A lysine on a helical face of the target, Coil containing protein, sat surrounded by aromatic, polar and acidic side chains of the starting nanobody.

Target sequence: MEILSEEVLKRLELAEICKIRKALNKFIARLRREFRKYQCNKVDEKYYKKHLWYSTVVDQHINHKLRHSA

Starting nanobody: QVQLVESGGGLVQAGGSLRLSCAASGFTISNSSVWWYRQAPGKEREWVAAILIRRGTTWYADSVKGRFTISRDNAKNTVYLQMNSLKPEDTAVYYCNVLDANLGSPEDEYWGQGTQVTVSA

Modelled complex:
Amino acid sequence: MEILSEEVLKRLELAEICKIRKALNKFIARLRREFRKYQCNKVDEKYYKKHLWYSTVVDQHINHKLRHSA
Amino acid sequence: QVQLVESGGGLVQAGGSLRLSCAASGFTISNSSVWWYRQAPGKEREWVAAILIRRGTTWYADSVKGRFTISRDNAKNTVYLQMNSLKPEDTAVYYCNVLDANLGSPEDEYWGQGTQVTVSA
């Protein structure tokens, strides 16, 4: 899945970031099933970890926009 | 400063139990994923278990599934690995590893120093 930079995420509207989170959640669920099934090598582990890390980045940007929407 | 400290290792007889801890300081683990690994002498590092803390999602290597349980205590900023029905094959140094957006890229992963687990026959 494409990983957007924080610069791009900062400029997106909240609705767009929420769409990215929903798509990312589905993609991560697929990666988790594949990782469990095959006990993937370090390359696949690193790829899965990167998407989990990206999920924390996306959540931070959503939380930031929510805190400053008042 | 960011630190991870593993503890709870020791010597135990086969069939016994241990609970490992991964205590974090310098950041809050509530949005982190925490990964447990082990490495026996002369062997490659092996993934054991992981948790995505915000969602409570856990997953385990087949070699430990049903025997090990990962859990969290956000108030103590700590992740636990409960190890039951221990076997001599579980003998290793156990490491925790944390991924969080506040700590930089995934290549800048934070690791503890490890805790030794020794299971005697």
């Amino acid at each position: 899945m494409e990983i957007l930079s924080e610069e791009v995420l900062k400029r997106l509207e909240l609705a767009e970031i929420c769409k990215i989170r929903k798509a990312l959640n589905k993609f991560i669920a697929r990666l988790r099933r594949e990782f469990r099934k095959y006990q993937c090598n370090k390359v696949d582990e690193k790829y899965y970890k990167k998407h989990l890390w990206y999920s924390t980045v996306v959540d931070q940007h959503i939380n930031h926009k929510l805190r400053h929407s008042a | 400063q960011v630190q991870l400290v593993e503890s709870g290792g020791g010597l135990v007889q086969a069939g016994g139990s241990l609970r490992l801890s991964c205590a974090a300081s310098g950041f809050t683990i509530s949005n982190s994923s925490v990964w447990w690994y082990r490495q026996a002498p002369g062997k490659e590092r092996e993934w054991v278990a992981a948790i995505l803390i915000r969602r409570g999602t856990t997953w385990y290597a087949d070699s430990v599934k049903g025997r090990f349980t990962i859990s969290r205590d956000n108030a103590k900023n700590t992740v636990y690995l409960q190890m039951n029905s221990l076997k001599p094959e579980d003998t290793a140094v156990y490491y925790c590893n944390v991924l969080d957006a506040n700590l930089g890229s995934p290549e800048d992963e934070y690791w503890g120093q490890g805790t030794q687990v020794t299971v005697s026959a």

Residues are numbered sequentially along each chain, not by an antibody scheme. That lysine was Lys49, and the site extended from it to the target's Arg32, Phe35 and Arg36 on one side and its Leu52, Trp53, Thr56, Asp59 and Gln60 on the other. Each step made one substitution in the incumbent, the best design so far. All structures and changes in binding described here were computed, not measured.

Step 1, S33L in CDR1, weakened predicted binding. The binder's Ser33 had only grazed the target's Leu52, and with leucine there the model could not place the nanobody reliably. That left no new contacts to explain the loss, and the starting design remained the incumbent.

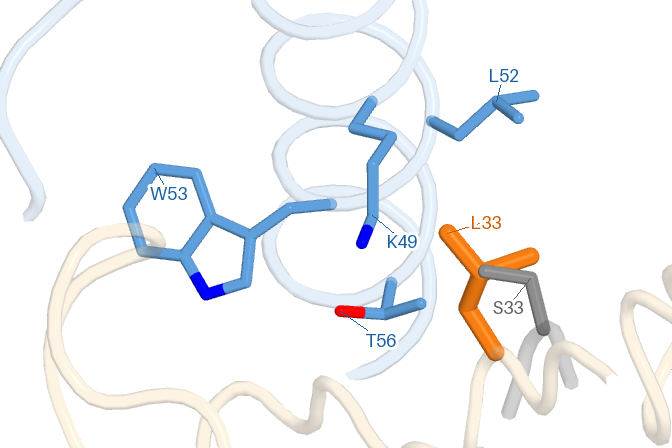
S33L is shown with the old side chain gray, the new one orange and target residues Lys49, Leu52, Trp53 and Thr56 blue. In every panel, a dashed line is a polar contact in that particular model; a bond that most other predictions lack is treated as absent in the text.

Step 2 tried D100L in CDR3, and the predicted effect was negative. The binder's Asp100 had lain at the fringe of the target's Trp53, Thr56 and Gln60, and the variant had no dependable pose. The aspartate may have helped shape the loop, though its light contacts did not establish that.

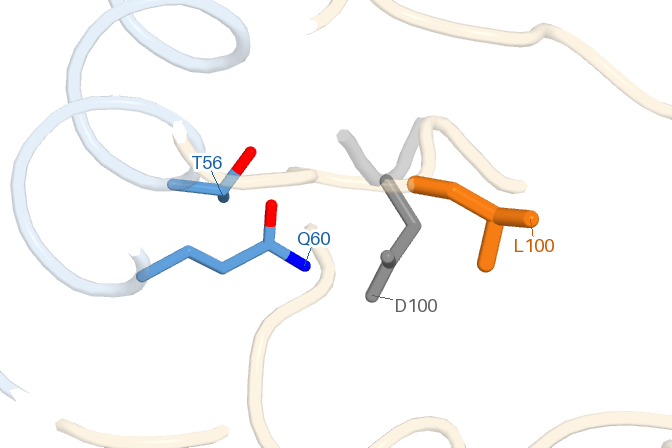
The D100L variant is laid onto the earlier design's pose, beside target Thr56 and Gln60.

Step 3, W59D in CDR2, gave a better predicted binder, which became the incumbent. The binder's Trp59 had rested against the target's Arg32, Arg36, Tyr48 and Leu52. Aspartate gave up the tyrosine and leucine but formed salt bridges with both arginines, suggesting that this basic patch favored a complementary charge over a large ring. Meanwhile, the salt bridge to the target's own Asp59 passed from the binder's Arg54 to its Arg55.

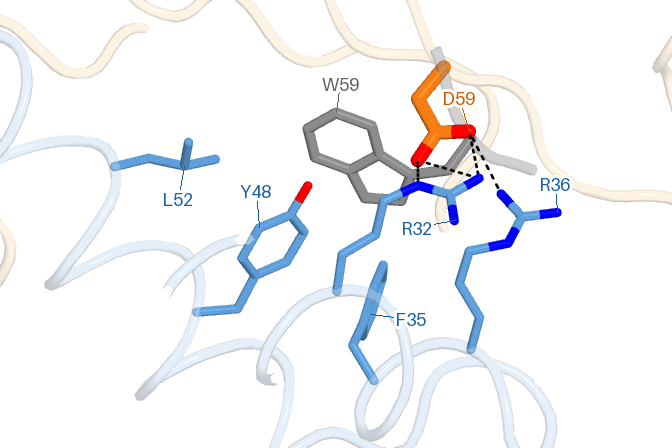
W59D is shown with target Arg32, Phe35, Arg36, Tyr48 and Leu52.

In step 4, W35Q in CDR1 made the design less likely to bind, by the model. The binder's Trp35 had nestled among the target's Phe35, Tyr48, Lys49 and Leu52. With glutamine, the nanobody adopted a different pose in which the new residue met the target's Ser5. A smaller, polar side chain probably could not fill that largely hydrophobic surface.

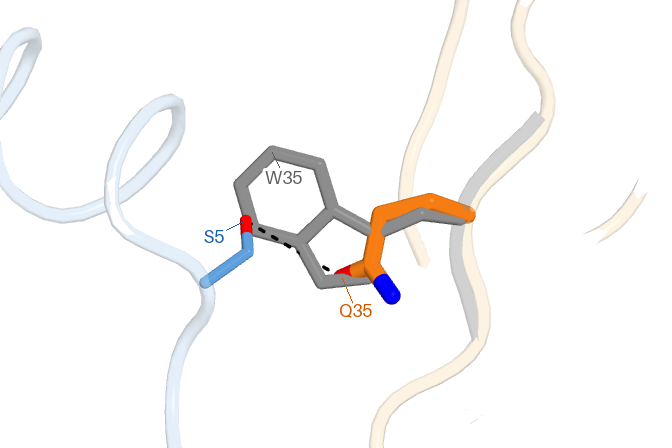
W35Q is shown near target Ser5, with the old binder laid onto the new pose.

Step 5 introduced L99W in CDR3, and predicted binding was weaker. Leucine had touched the target's Lys49 and Trp53, whereas tryptophan retained only the lysine. The binder also lost the Arg55 salt bridge, the backbone hydrogen bond from Asp100 to target Trp53, and the contact of Ala101 with target Val57. The bulky ring may have displaced the loop.

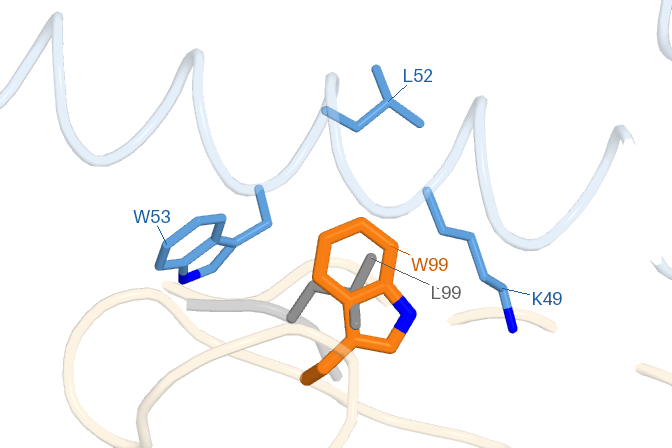
L99W appears beside target Lys49, Leu52 and Trp53.

Step 6, P106I in CDR3, left predicted binding about the same. Isoleucine lay against the target's Lys50 and Trp53 as proline had, although the backbone hydrogen bond between binder Gly104 and target Trp53 disappeared. Either nonpolar side chain seemed adequate, and the incumbent kept its proline.

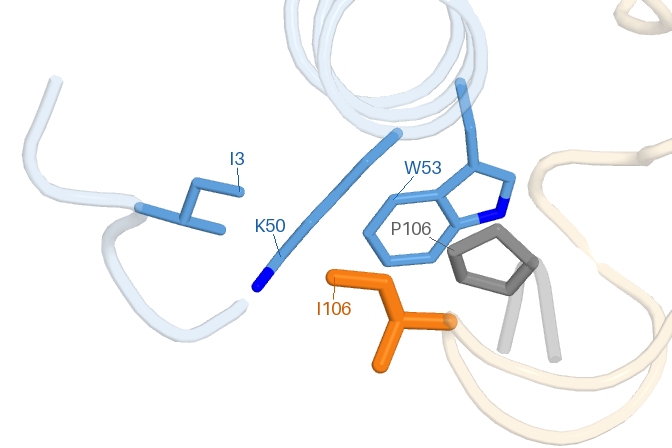
P106I is shown with target Ile3, Lys50 and Trp53.

Step 7 repeated S33L, now alongside W59D, and predicted binding was far stronger. Leucine made a hydrophobic contact with the target's Leu52, which serine had scarcely reached. The binder's Trp35 gained contact with target Glu45, while its Gly104 lost the bond to target Trp53. Only W59D distinguished this variant from that of step 1. Because the binder's Trp59 had also leaned on target Leu52, its removal may have made room for Leu33. The new incumbent carried S33L/W59D.

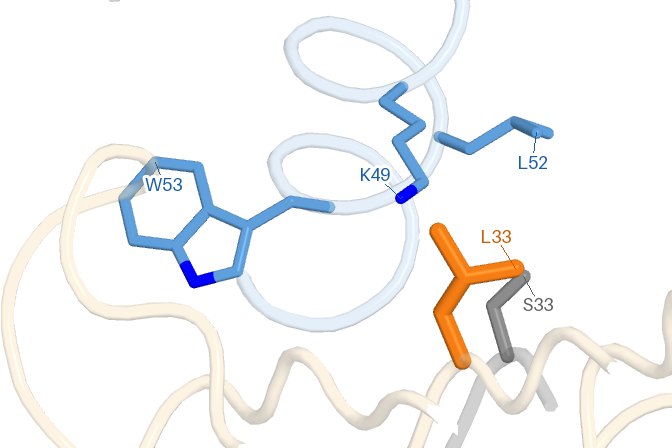
S33L appears beside target Lys49, Leu52 and Trp53.

Step 8, E109R in CDR3, had a strongly negative predicted effect. The binder's Glu109 had formed a salt bridge with the target's Lys49, and reversing its charge left the model without a trustworthy pose. Repulsion between arginine and lysine was a likely cause.

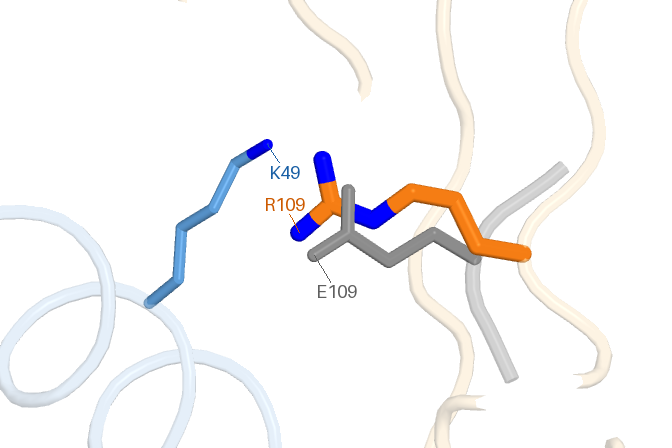
The E109R variant is laid onto the earlier design's pose, beside target Lys49.

With N97F in CDR3, step 9 produced a much poorer predicted binder. The binder's Asn97 had hydrogen-bonded to the same target lysine, and the variant could not be placed with confidence. Phenylalanine's side chain could not replace that bond and may also have crowded the lysine's other partners.

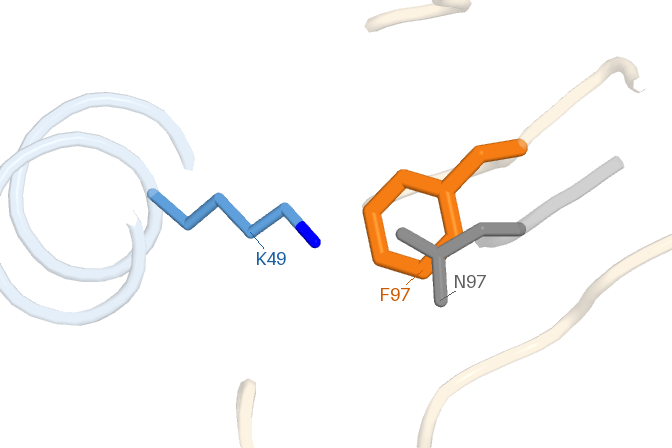
N97F is shown with target Lys49.

Step 10 made the substitution R55K in CDR2, and predicted binding weakened. The binder's Arg55 had formed a hydrogen bond to target Asn25 and a salt bridge with target Asp59, but lysine only brushed them. Since the charge was conserved, the reach and branched hydrogen-bonding group of arginine probably mattered.

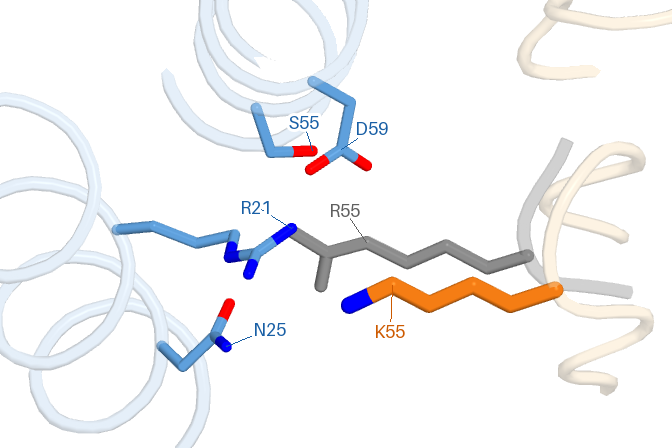
R55K appears with target Arg21, Asn25, Ser55 and Asp59.

In step 11, L33Y in CDR1 had a negative predicted effect. Tyrosine kept leucine's contact with target Leu52 and added target Thr56, and some neighboring packing also increased. However, the binder's Arg55 lost its bonds to target Asn25 and Asp59, with Arg54 taking over the salt bridge. The larger ring perhaps disturbed CDR2, and Leu33 stayed.

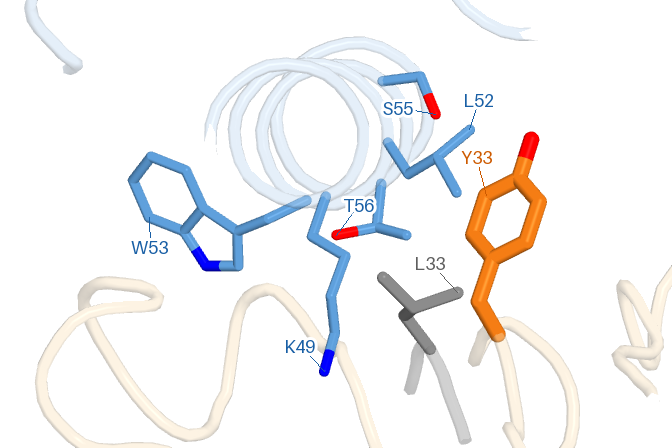
L33Y is shown with target Lys49, Leu52, Trp53, Ser55 and Thr56.

Step 12, N31Y in CDR1, made the design more likely to bind, by the model. Asparagine had hardly engaged the target's Thr56 and Gln60. Tyrosine lay against the target's Asp59 and Gln60, hydrogen-bonded to its Asn63 and made a backbone hydrogen bond to its Thr56. A long ring with a polar tip apparently suited this polar stretch, outweighing the lost contact between binder Leu99 and target Lys49. The incumbent became N31Y/S33L/W59D.

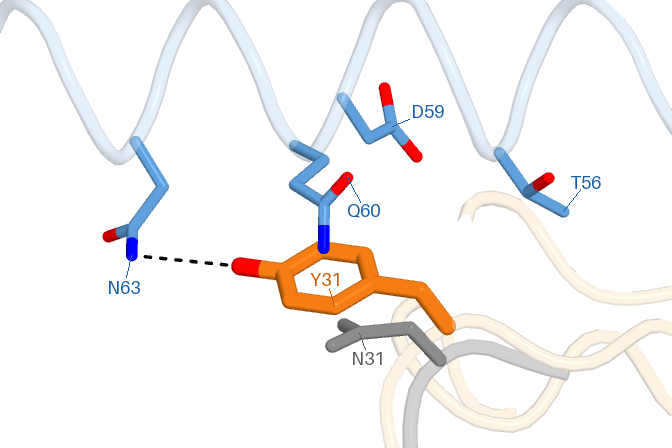
N31Y appears beside target Thr56, Asp59, Gln60 and Asn63.

Step 13 changed the same position with Y31R, and predicted binding was far weaker. Arginine merely skimmed the target's Thr56 and Gln60, giving up the packing and hydrogen bonds of tyrosine. It formed no salt bridge with the nearby target Asp59, and restored contacts at binder Leu99 and Gly104 did not compensate. Length and charge seemed a poor substitute for the ring and hydroxyl.

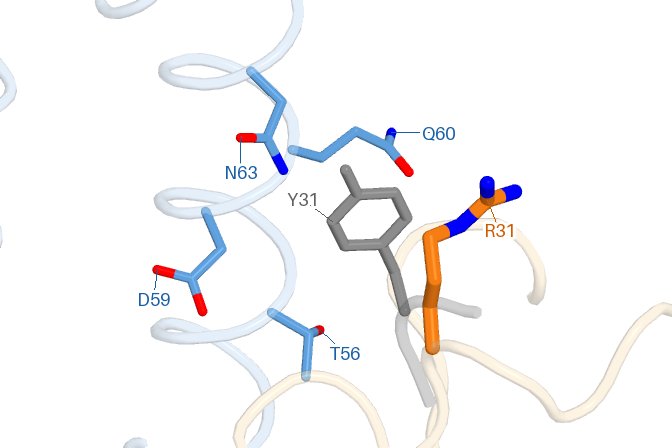
Y31R is shown with target Thr56, Asp59, Gln60 and Asn63.

Step 14, L52F in CDR2, yielded a far poorer predicted binder. The binder's Leu52 had sat against the target's Leu52, whereas phenylalanine met the target's Ser55 and Thr56 instead. Nearby packing rearranged, and binder Tyr31 lost its backbone hydrogen bond to target Thr56. The ring was probably too large for the leucine's niche and ended up on a more polar surface.

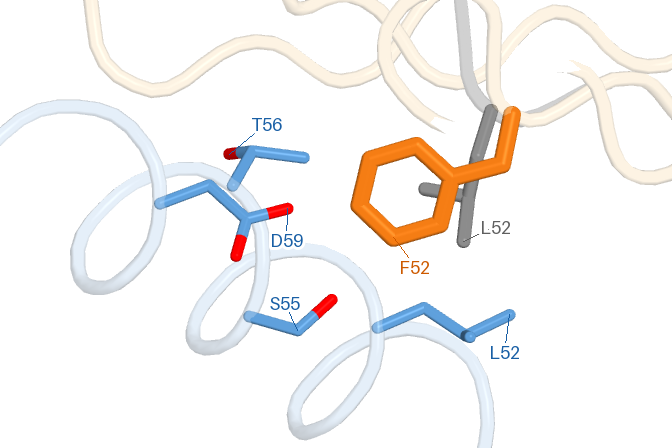
L52F appears with target Leu52, Ser55, Thr56 and Asp59.

In step 15, D59W restored the original CDR2 residue, with a strongly negative predicted effect. It removed the aspartate that had paired with the target's Arg32 and Arg36, and no reliable pose emerged. As in step 1, the binder carried Leu33 and Trp59 together, which supported the inference that they were incompatible.

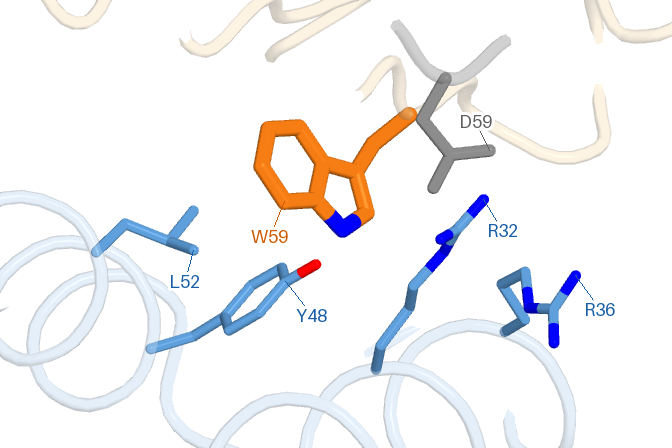
D59W is shown with target Arg32, Arg36, Tyr48 and Leu52.

Step 16 tried S105F in CDR3, leaving the design much less likely to bind, by the model. Serine had lightly touched the target's Trp53, while phenylalanine only grazed its Glu6. The binder's neighboring Pro106 came away from target Lys50 and Trp53, suggesting that added bulk had shifted the loop.

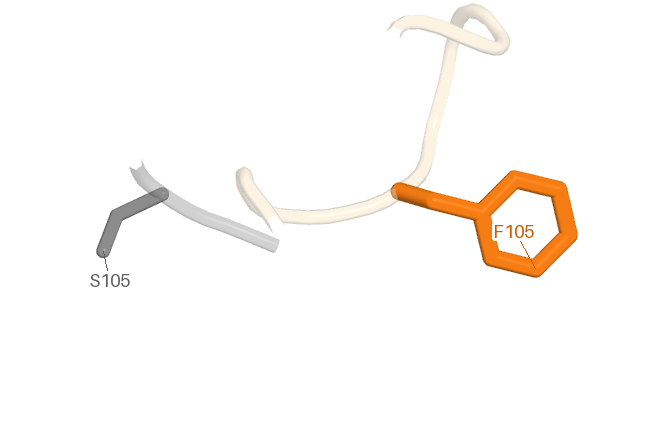
S105F is shown with the old binder laid onto the new pose and no target residue close enough to draw.

The best design overall was N31Y/S33L/W59D, from step 12. It was a far better predicted binder than the start, with a confidently modelled interface.

Final nanobody: QVQLVESGGGLVQAGGSLRLSCAASGFTISYSLVWWYRQAPGKEREWVAAILIRRGTTDYADSVKGRFTISRDNAKNTVYLQMNSLKPEDTAVYYCNVLDANLGSPEDEYWGQGTQVTVSA

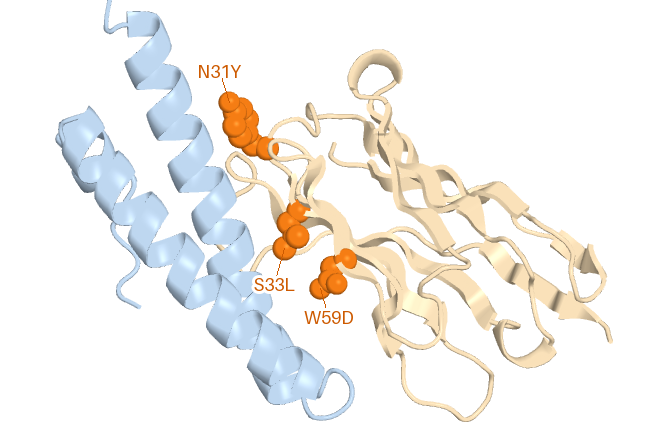
The whole final complex is shown with the target pale blue, the binder pale orange and the side chains changed by N31Y/S33L/W59D as orange spheres.

For this target, the predictions favored a closely fitted hydrophobic center with well-matched polar partners around it. At the center, the binder's large aromatic Trp35 covered target Phe35 and Tyr48, while its medium-sized Leu33 and Leu52 met target Leu52. The target's Lys49 was served by hydrogen bonds from binder Tyr37 and Asn97 and by the negative charge of Glu109. Farther out, the model preferred an acid at binder position 59 for target Arg32 and Arg36, arginine at 55 for target Asn25 and Asp59, and tyrosine at 31 for the stretch from target Thr56 to Asn63. Modest nonpolar side chains at binder positions 99 and 106 sufficed against target Trp53.

The predictions disfavored a positive charge facing the target's Lys49, glutamine in place of the binder's Trp35, leucine in place of its Asp100, and the aromatic rings tried at binder positions 33, 52, 97, 99 and 105. They also favored judging substitutions in context, since leucine at binder position 33 helped only after tryptophan at 59 had given way to aspartate.